# Design review: an antibody Fv against a bacterial clan AA aspartic protease

The starting design is an antibody Fv whose heavy chain (HC) and light chain (LC) sit across strands and neighbouring loops of a bacterial clan AA aspartic protease. All structures here are computed models, and all binding outcomes are predicted rather than measured.

Target sequence: MMMGSVNSRREAIIQFVVLGENHQRQAIKAVIDTGYTGFLTLPSAIITKLGLTWYMQEEGILGDGSLCMFNVFEATVIWDGQIKSIEINESETDPLVGMGLLDGYELNIQGFAGGLVTIKPLS

Starting design: VH: QVQLVQSGAEVKKPGASVKVSCKASGYIKTSPRVHWVRQAPGQGLEWMGWIDTTYGVTNYAQKVQGRVTMTADTSTSTAYMDLRSLRSDDTAVYYCARREAGTPNLVWGQGTTVTVSS VL: DIVMTQTPLSLSVTPGQPASISCKSSQSFLYDTVNLSLYWYLQKPGQPPQLLIYEVSKLDSGVPDRFSGSGSGTDFTLKISRVEAEDVGIYYCMQMREMQLTFGQGTKVEIK

In silico complex, binder last:
Amino acid sequence: MMMGSVNSRREAIIQFVVLGENHQRQAIKAVIDTGYTGFLTLPSAIITKLGLTWYMQEEGILGDGSLCMFNVFEATVIWDGQIKSIEINESETDPLVGMGLLDGYELNIQGFAGGLVTIKPLS
Amino acid sequence: QVQLVQSGAEVKKPGASVKVSCKASGYIKTSPRVHWVRQAPGQGLEWMGWIDTTYGVTNYAQKVQGRVTMTADTSTSTAYMDLRSLRSDDTAVYYCARREAGTPNLVWGQGTTVTVSS
Amino acid sequence: DIVMTQTPLSLSVTPGQPASISCKSSQSFLYDTVNLSLYWYLQKPGQPPQLLIYEVSKLDSGVPDRFSGSGSGTDFTLKISRVEAEDVGIYYCMQMREMQLTFGQGTKVEIK
Repeated sequence: MMMGSVNSRREAIIQFVVLGENHQRQAIKAVIDTGYTGFLTLPSAIITKLGLTWYMQEEGILGDGSLCMFNVFEATVIWDGQIKSIEINESETDPLVGMGLLDGYELNIQGFAGGLVTIKPLS
Repeated sequence: QVQLVQSGAEVKKPGASVKVSCKASGYIKTSPRVHWVRQAPGQGLEWMGWIDTTYGVTNYAQKVQGRVTMTADTSTSTAYMDLRSLRSDDTAVYYCARREAGTPNLVWGQGTTVTVSS
Repeated sequence: DIVMTQTPLSLSVTPGQPASISCKSSQSFLYDTVNLSLYWYLQKPGQPPQLLIYEVSKLDSGVPDRFSGSGSGTDFTLKISRVEAEDVGIYYCMQMREMQLTFGQGTKVEIK
């Protein structure tokens, strides 16, 4: 089970570790975004620091309906005590956790500042 | 600039196991994931899974789940694929493949022929 | 599981004539997750696969411009504007998604 909290901006925040090349590691605070179907977004600075390996380029549709190209990287994370290999989308926004990492989990959010966030395996 | 060199051909009986090796040479940075792909005679390419050589994480294709073990030895830059409980339909050429960092291109090993016959 | 379906499975072409190969995915890409993970490979007899096209339509270095790729959603196409003897082999579409490789069945291209 993973635990986090709702911040003063009404964002559900969870923290976990991203593993890099040569056993480097970075703790990441991310906003949970159930409208994002991918796994995790990271800014370029973190991707570069961890030496994450470029995987491919994707075309995405932004909130205003416009198209943009973004880079996808390979990464390993520690998620609920498990080591997982996932795709990382490069984005300069705050890191987002998407439905890709929530697959197989129950998300519970107490919807107020300081409210508890829990992510629990469904089986 | 990076080459993947695989172990030699193997002839096995049903019920046996086989361990294929894939050694990387060269100085180009690659993805830590080594894919294994097989091809039965006259058939298409079938993905078997990958191993992340840095952290030892594996992901196996459902068709071979429970019969395959992938390992890596970072000191020799060698990945291994061990397939157990061999059946005649496991007769195939087994390839390892690894992506060069910063490109979409997979570098392929030369292939290892495994023949399973009674 | 994603299944990639190629048509035709075999194609016999007169030298200098065009060829077209279709690849269909069992699962569509959503608009907010449009994924350029569709690749085309050529496997010549006795050799490992060779990359021709990445990200749907981009030619790999050294690939002749008589090859082109197109498509979106679930439907993708490889075209050869003029088939040459060196183009003989088995063509595979491949999807790289969630770091998995999914291959089509292959299309054998022969010169008649």

Numbering is sequential along each chain, and binder residues carry an HC or LC label.

HC Ser31, Arg33 and Arg99 converge on target Glu74, the serine through a hydrogen bond and the arginines through salt bridges. HC Lys29 pairs with target Glu21, while HC Trp50, Tyr55 and Val57 cover target Leu19, Thr76, Ile83 and Ser85. The light chain follows the target stretch from Tyr55 to Glu59, where LC Arg97 pairs with target Glu58, and also reaches target Ile86 and Glu87. This design is the first running best.

## 1. HC R99E/LC Y39F

The short version for HC R99E/LC Y39F: worse predicted binding. HC Arg99 forms a salt bridge with target Glu74, hydrogen-bonds to the backbone of target Trp54 and rests against target Tyr55. LC Tyr39 only grazes target Met56.

The variant cannot be placed reliably, so its contacts are unknown. A glutamate beside target Glu74 plausibly causes repulsion, though the LC mutation may also contribute. Neither is kept.

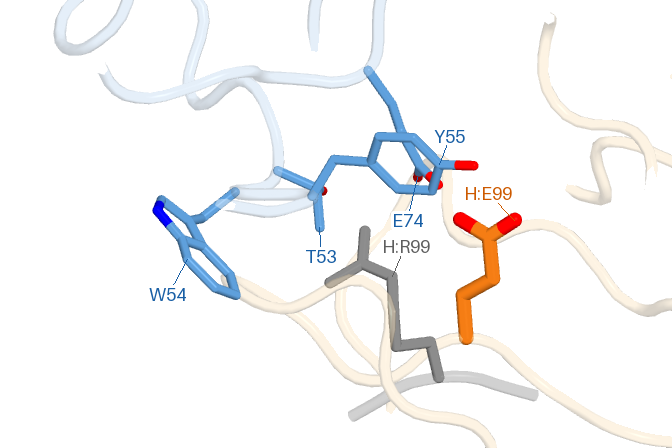
HC R99E laid onto the earlier design's pose, with the old side chain gray, the new one orange and target Thr53, Trp54, Tyr55 and Glu74 blue. Only one of the repeated predictions is pictured each time, with dashes for its possible hydrogen bonds; the text goes by what most predictions agree on, which may be fewer bonds.

## 2. HC S31T/LC N35K

HC S31T/LC N35K is predicted to be a wash. HC Thr31 trades the serine's hydrogen bond to target Glu74 for packing against target Thr53, and HC Arg33 stops packing against that glutamate. LC Asn35 skims target Met56 and Glu58, while the lysine skims only the latter. The gains and losses may offset each other, and the starting design stays.

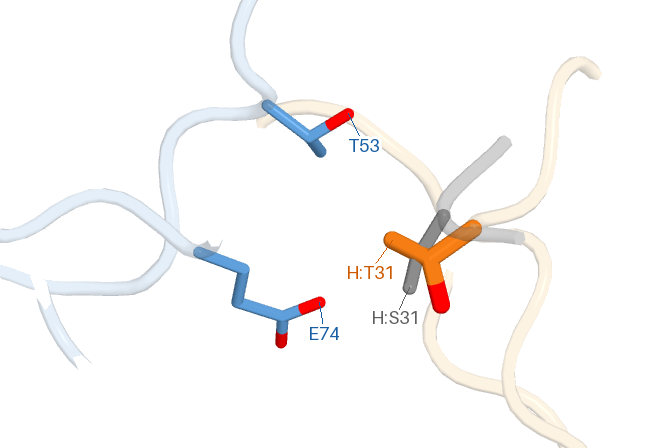
HC S31T beside target Thr53 and Glu74.

## 3. HC S31R/LC N35G

Following HC S31R/LC N35G, predicted affinity decreases relative to the running best. The mutations replace the serine bonded to target Glu74 and an asparagine at the fringe of the interface, and no dependable pose emerges.

Arginine offers a complementary charge for glutamate, but may be too long for the space that serine occupies. Glycine could also loosen the LC loop, and this trial cannot separate the effects. Both mutations are dropped.

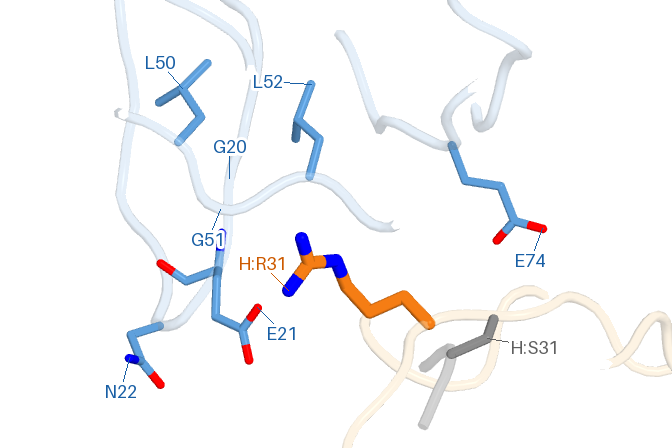
HC S31R with nearby target residues, including Glu21, Leu52 and Glu74.

## 4. HC K29Y/LC N35Y

Adding HC K29Y/LC N35Y is expected to make binding weaker. Tyrosine cannot reproduce the salt bridge from HC Lys29 to target Glu21, and at LC position 35 it adds bulk where asparagine makes only glancing contact. Either could matter, but the modelled complex is too uncertain to show which. The running best is unchanged.

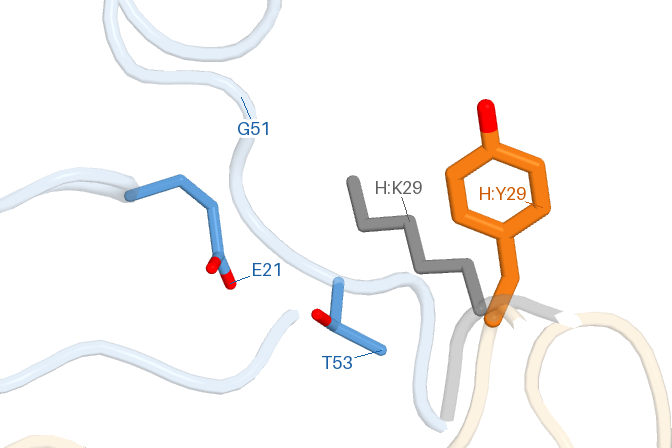
HC K29Y near target Glu21, Gly51 and Thr53.

## 5. HC R99I/LC V34R

In the models, the HC R99I/LC V34R variant seems to bind more strongly than the running best. HC Ile99 keeps the packing against target Tyr55 while giving up the arginine's bonds to target Trp54 and Glu74. LC Arg34 only brushes target Glu59, against which the valine sits more closely.

The contacts alone do not explain the gain. A hydrophobic side chain may suit the target's tyrosine ring while HC Arg33 already supplies a countercharge for target Glu74, or LC Arg34 may benefit from its acidic surroundings. Both mutations carry forward.

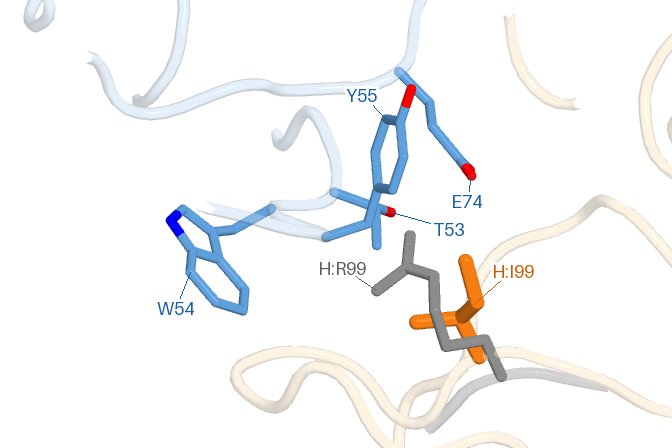
HC R99I with target Thr53, Trp54, Tyr55 and Glu74.

## 6. HC P32N

The HC P32N variant probably binds about as strongly as the running best, by prediction. The proline lightly touches target Thr53 and Glu74, whereas the asparagine's backbone hydrogen-bonds to that glutamate.

Elsewhere, gains include a bond from HC Arg33 to the backbone of target Ile86, but HC Tyr55 loses its packing with target His23 and LC Glu98 its bond to target Glu87. This looks like an even exchange, and the mutation is not kept.

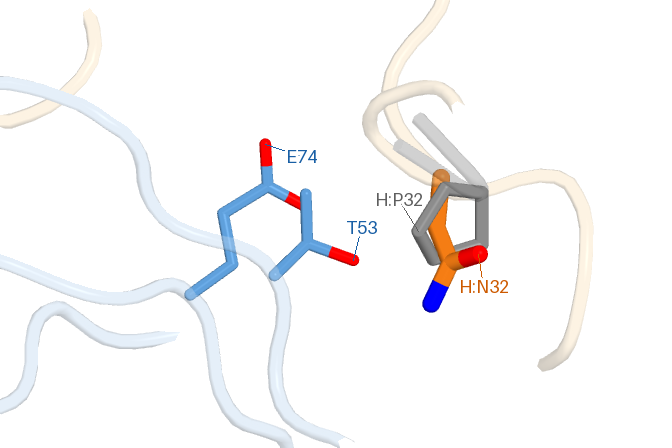
HC P32N next to target Thr53 and Glu74.

## 7. HC S31R

The short version for HC S31R: far worse predicted binding. The serine hydroxyl that bonds to target Glu74 is gone, and the variant has no trustworthy placement.

Unlike trial 3, this trial isolates the arginine. Since threonine is tolerated in trial 2 without that hydrogen bond, size or charge is a likelier cause than the missing bond. HC Ser31 stays.

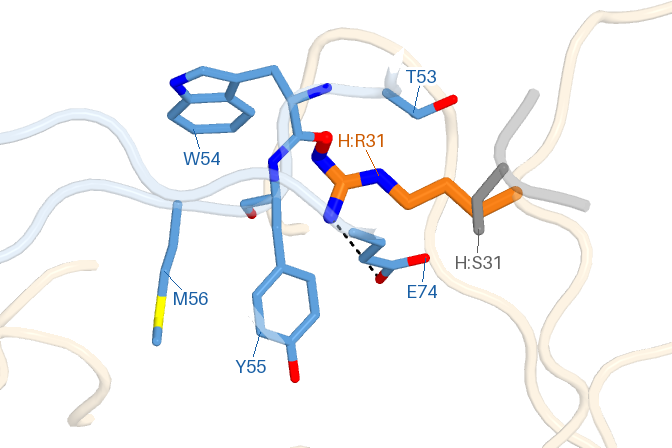
HC S31R with target Thr53 through Met56 and Glu74.

## 8. HC I99W/LC E98N

HC I99W/LC E98N is likely a wash for computed affinity. HC Trp99 lies against target Tyr55 as the isoleucine does, suggesting that the site accepts hydrophobic side chains of different sizes.

LC Glu98 contacts target Phe39 and bonds through its backbone to target Glu87, while the asparagine only grazes the latter. Those contacts may be dispensable, unless the tryptophan compensates for them. The trial 5 design remains the running best.

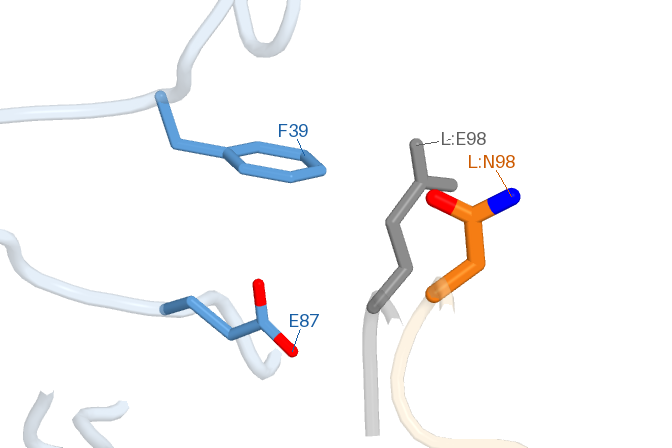
LC E98N near target Phe39 and Glu87.

## 9. LC M96R/E98P

With LC M96R/E98P, predicted affinity increases over the running best. LC Arg96 retains the methionine's packing against target Tyr55 and adds hydrogen bonding to it, involving the backbone of each residue. LC Pro98 gives up the glutamate's contacts apart from a light touch on target Glu87. Elsewhere, HC Arg33 gains a hydrogen bond to target Thr76, and LC Leu36 and Arg97 settle against target Glu58 and Met56, respectively.

Arginine plausibly helps by combining a long packing surface with hydrogen-bond donors. Proline may stiffen the loop, and it removes a negative charge near an acidic surface. The credit belongs to the pair, and both carry forward.

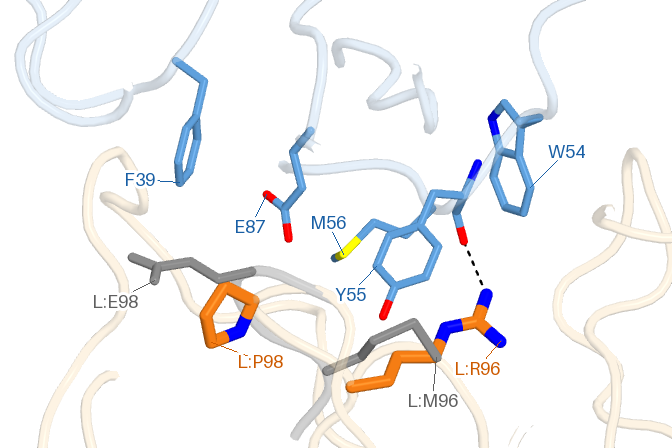
LC M96R/E98P with target Phe39, Trp54, Tyr55, Met56 and Glu87.

## 10. LC Y31N

Adding LC Y31N should leave predicted binding about the same. LC Tyr31 leans on target Glu58, while the smaller asparagine just reaches target Thr37. The ring's contact appears to contribute little, and the running best keeps its tyrosine.

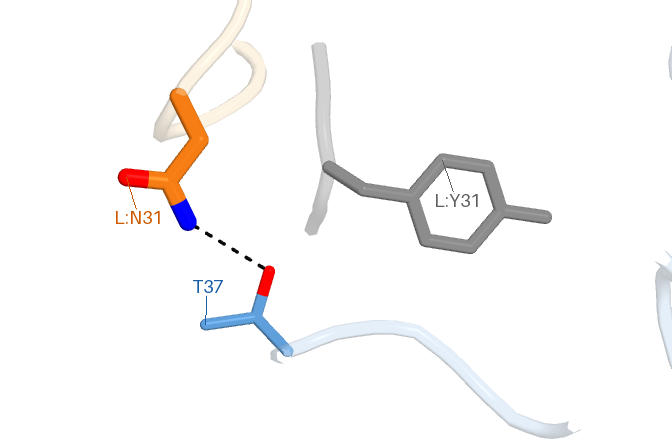
LC Y31N near target Thr37, with the old binder laid onto the new pose.

## 11. LC Y31G

The modelled LC Y31G variant seems to bind about as strongly as the running best. Glycine likewise loses the packing against target Glu58 and only skims target Thr37. Meanwhile HC Tyr55 gains packing with target Gly20 and a hydrogen bond to the backbone of target Gln24. Even removing the side chain appears tolerable, but it is not carried forward.

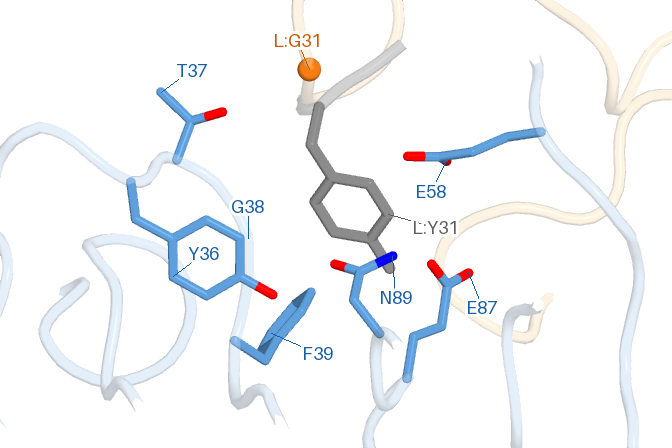
LC Y31G with target residues including Thr37, Phe39, Glu58 and Glu87.

## 12. HC R33S/LC R96S

The HC R33S/LC R96S variant is predicted to bind far less strongly. HC Arg33 packs and forms a salt bridge with target Glu74, and hydrogen-bonds to target Thr76, Ser85 and the Ala75 backbone. LC Arg96 holds target Tyr55.

Serine is probably too short to maintain either network, although there is no reliable pose to confirm this or apportion the loss. Both arginines stay.

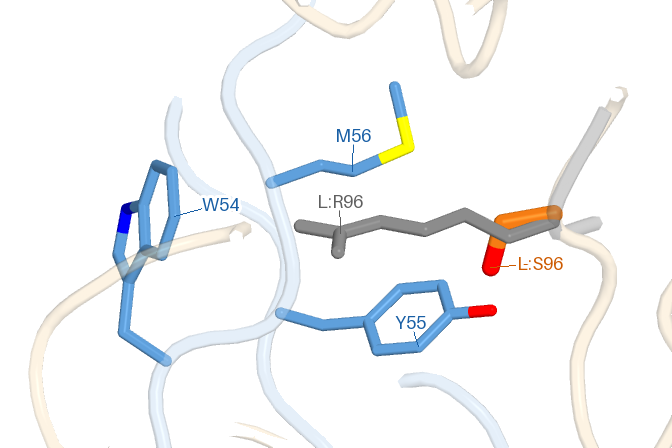
LC R96S laid onto the earlier design's pose, beside target Trp54, Tyr55 and Met56.

## 13. LC Y31Q

The short version for LC Y31Q: likely no change in predicted binding. Glutamine gives up the tyrosine's packing against target Glu58 and finds no consistent partner, while HC Arg33 loses its bond to target Thr76. Together with asparagine and glycine, this suggests a permissive position. The trial 9 design remains the running best.

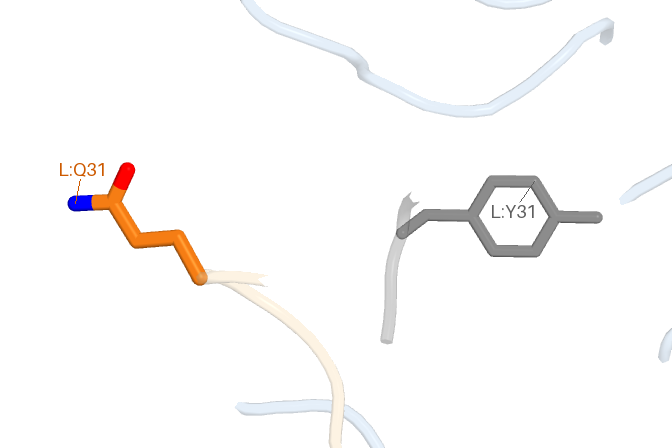
LC Y31Q with the old binder laid onto the new pose and no target residue near enough to draw.

## 14. HC D52T

HC D52T is a predicted improvement. The aspartate hydrogen-bonds to target Thr76, whereas the threonine only brushes target Ser85, so the benefit seems indirect. HC Thr54 gains a hydrogen bond to target Glu21, and HC Tyr55 and Val57 gain packing against target Ile83 and Lys84, respectively.

In exchange, the salt bridge from HC Lys29 to target Glu21 disappears, as do hydrogen bonds from HC Arg33 to target Thr76 and from LC Glu55 to the target Gln57 backbone. A neutral residue may let its loop settle more favorably against the target. The mutation is kept.

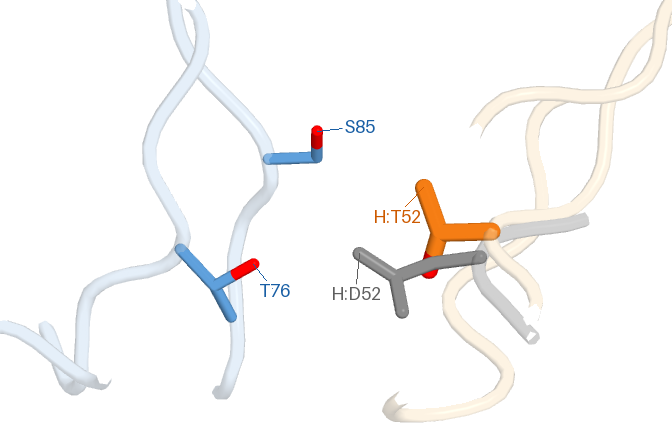
HC D52T with target Thr76 and Ser85.

## The final design and what the target wants

The best design overall is HC D52T/R99I with LC V34R/M96R/E98P. It is predicted to bind far better than the start, with moderate confidence in the modelled interface.

Final design: VH: QVQLVQSGAEVKKPGASVKVSCKASGYIKTSPRVHWVRQAPGQGLEWMGWITTTYGVTNYAQKVQGRVTMTADTSTSTAYMDLRSLRSDDTAVYYCARIEAGTPNLVWGQGTTVTVSS VL: DIVMTQTPLSLSVTPGQPASISCKSSQSFLYDTRNLSLYWYLQKPGQPPQLLIYEVSKLDSGVPDRFSGSGSGTDFTLKISRVEAEDVGIYYCMQRRPMQLTFGQGTKVEIK

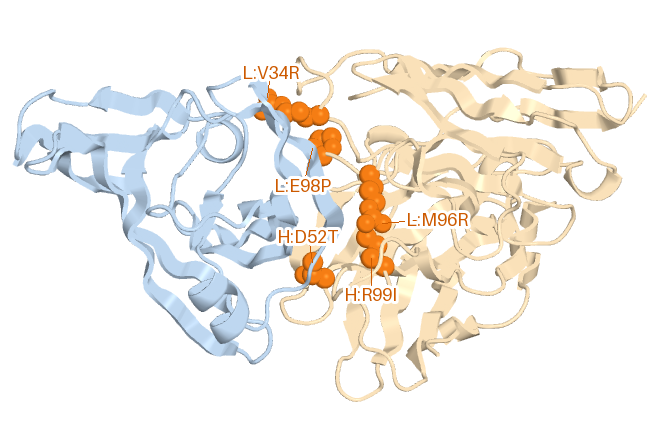
The whole final complex, with the target pale blue, the binder pale orange and side chains that differ from the start as orange spheres.

The predictions favor well-placed arginines on this acidic site: HC Arg33 at target Glu74 and Ser85, LC Arg97 at target Glu58 and Glu87, and LC Arg96 at target Tyr55. Around them, they favor aromatic and aliphatic packing. HC Trp50, Tyr55 and Val57 cover the target patch around Leu19, Ile83 and Ser85, LC Leu36 lies over target Glu58, Glu59 and Met69, and LC Met99 meets target Ile86 and Glu87.

They also favor a small residue at HC position 31, threonine over aspartate at HC position 52, and a hydrophobic residue at HC position 99. That last preference, like those for LC Arg34, Arg96 and Pro98, rests on paired mutations. LC position 31 accepts every replacement tried.

The clearest things to avoid are arginine at HC position 31 and shortening HC Arg33 and LC Arg96 together. Glutamate at HC position 99 and the HC K29Y/LC N35Y pair are also suspect. Positive charge appears to help only where it fits, and a salt bridge or hydrogen bond can be given up while predicted binding improves.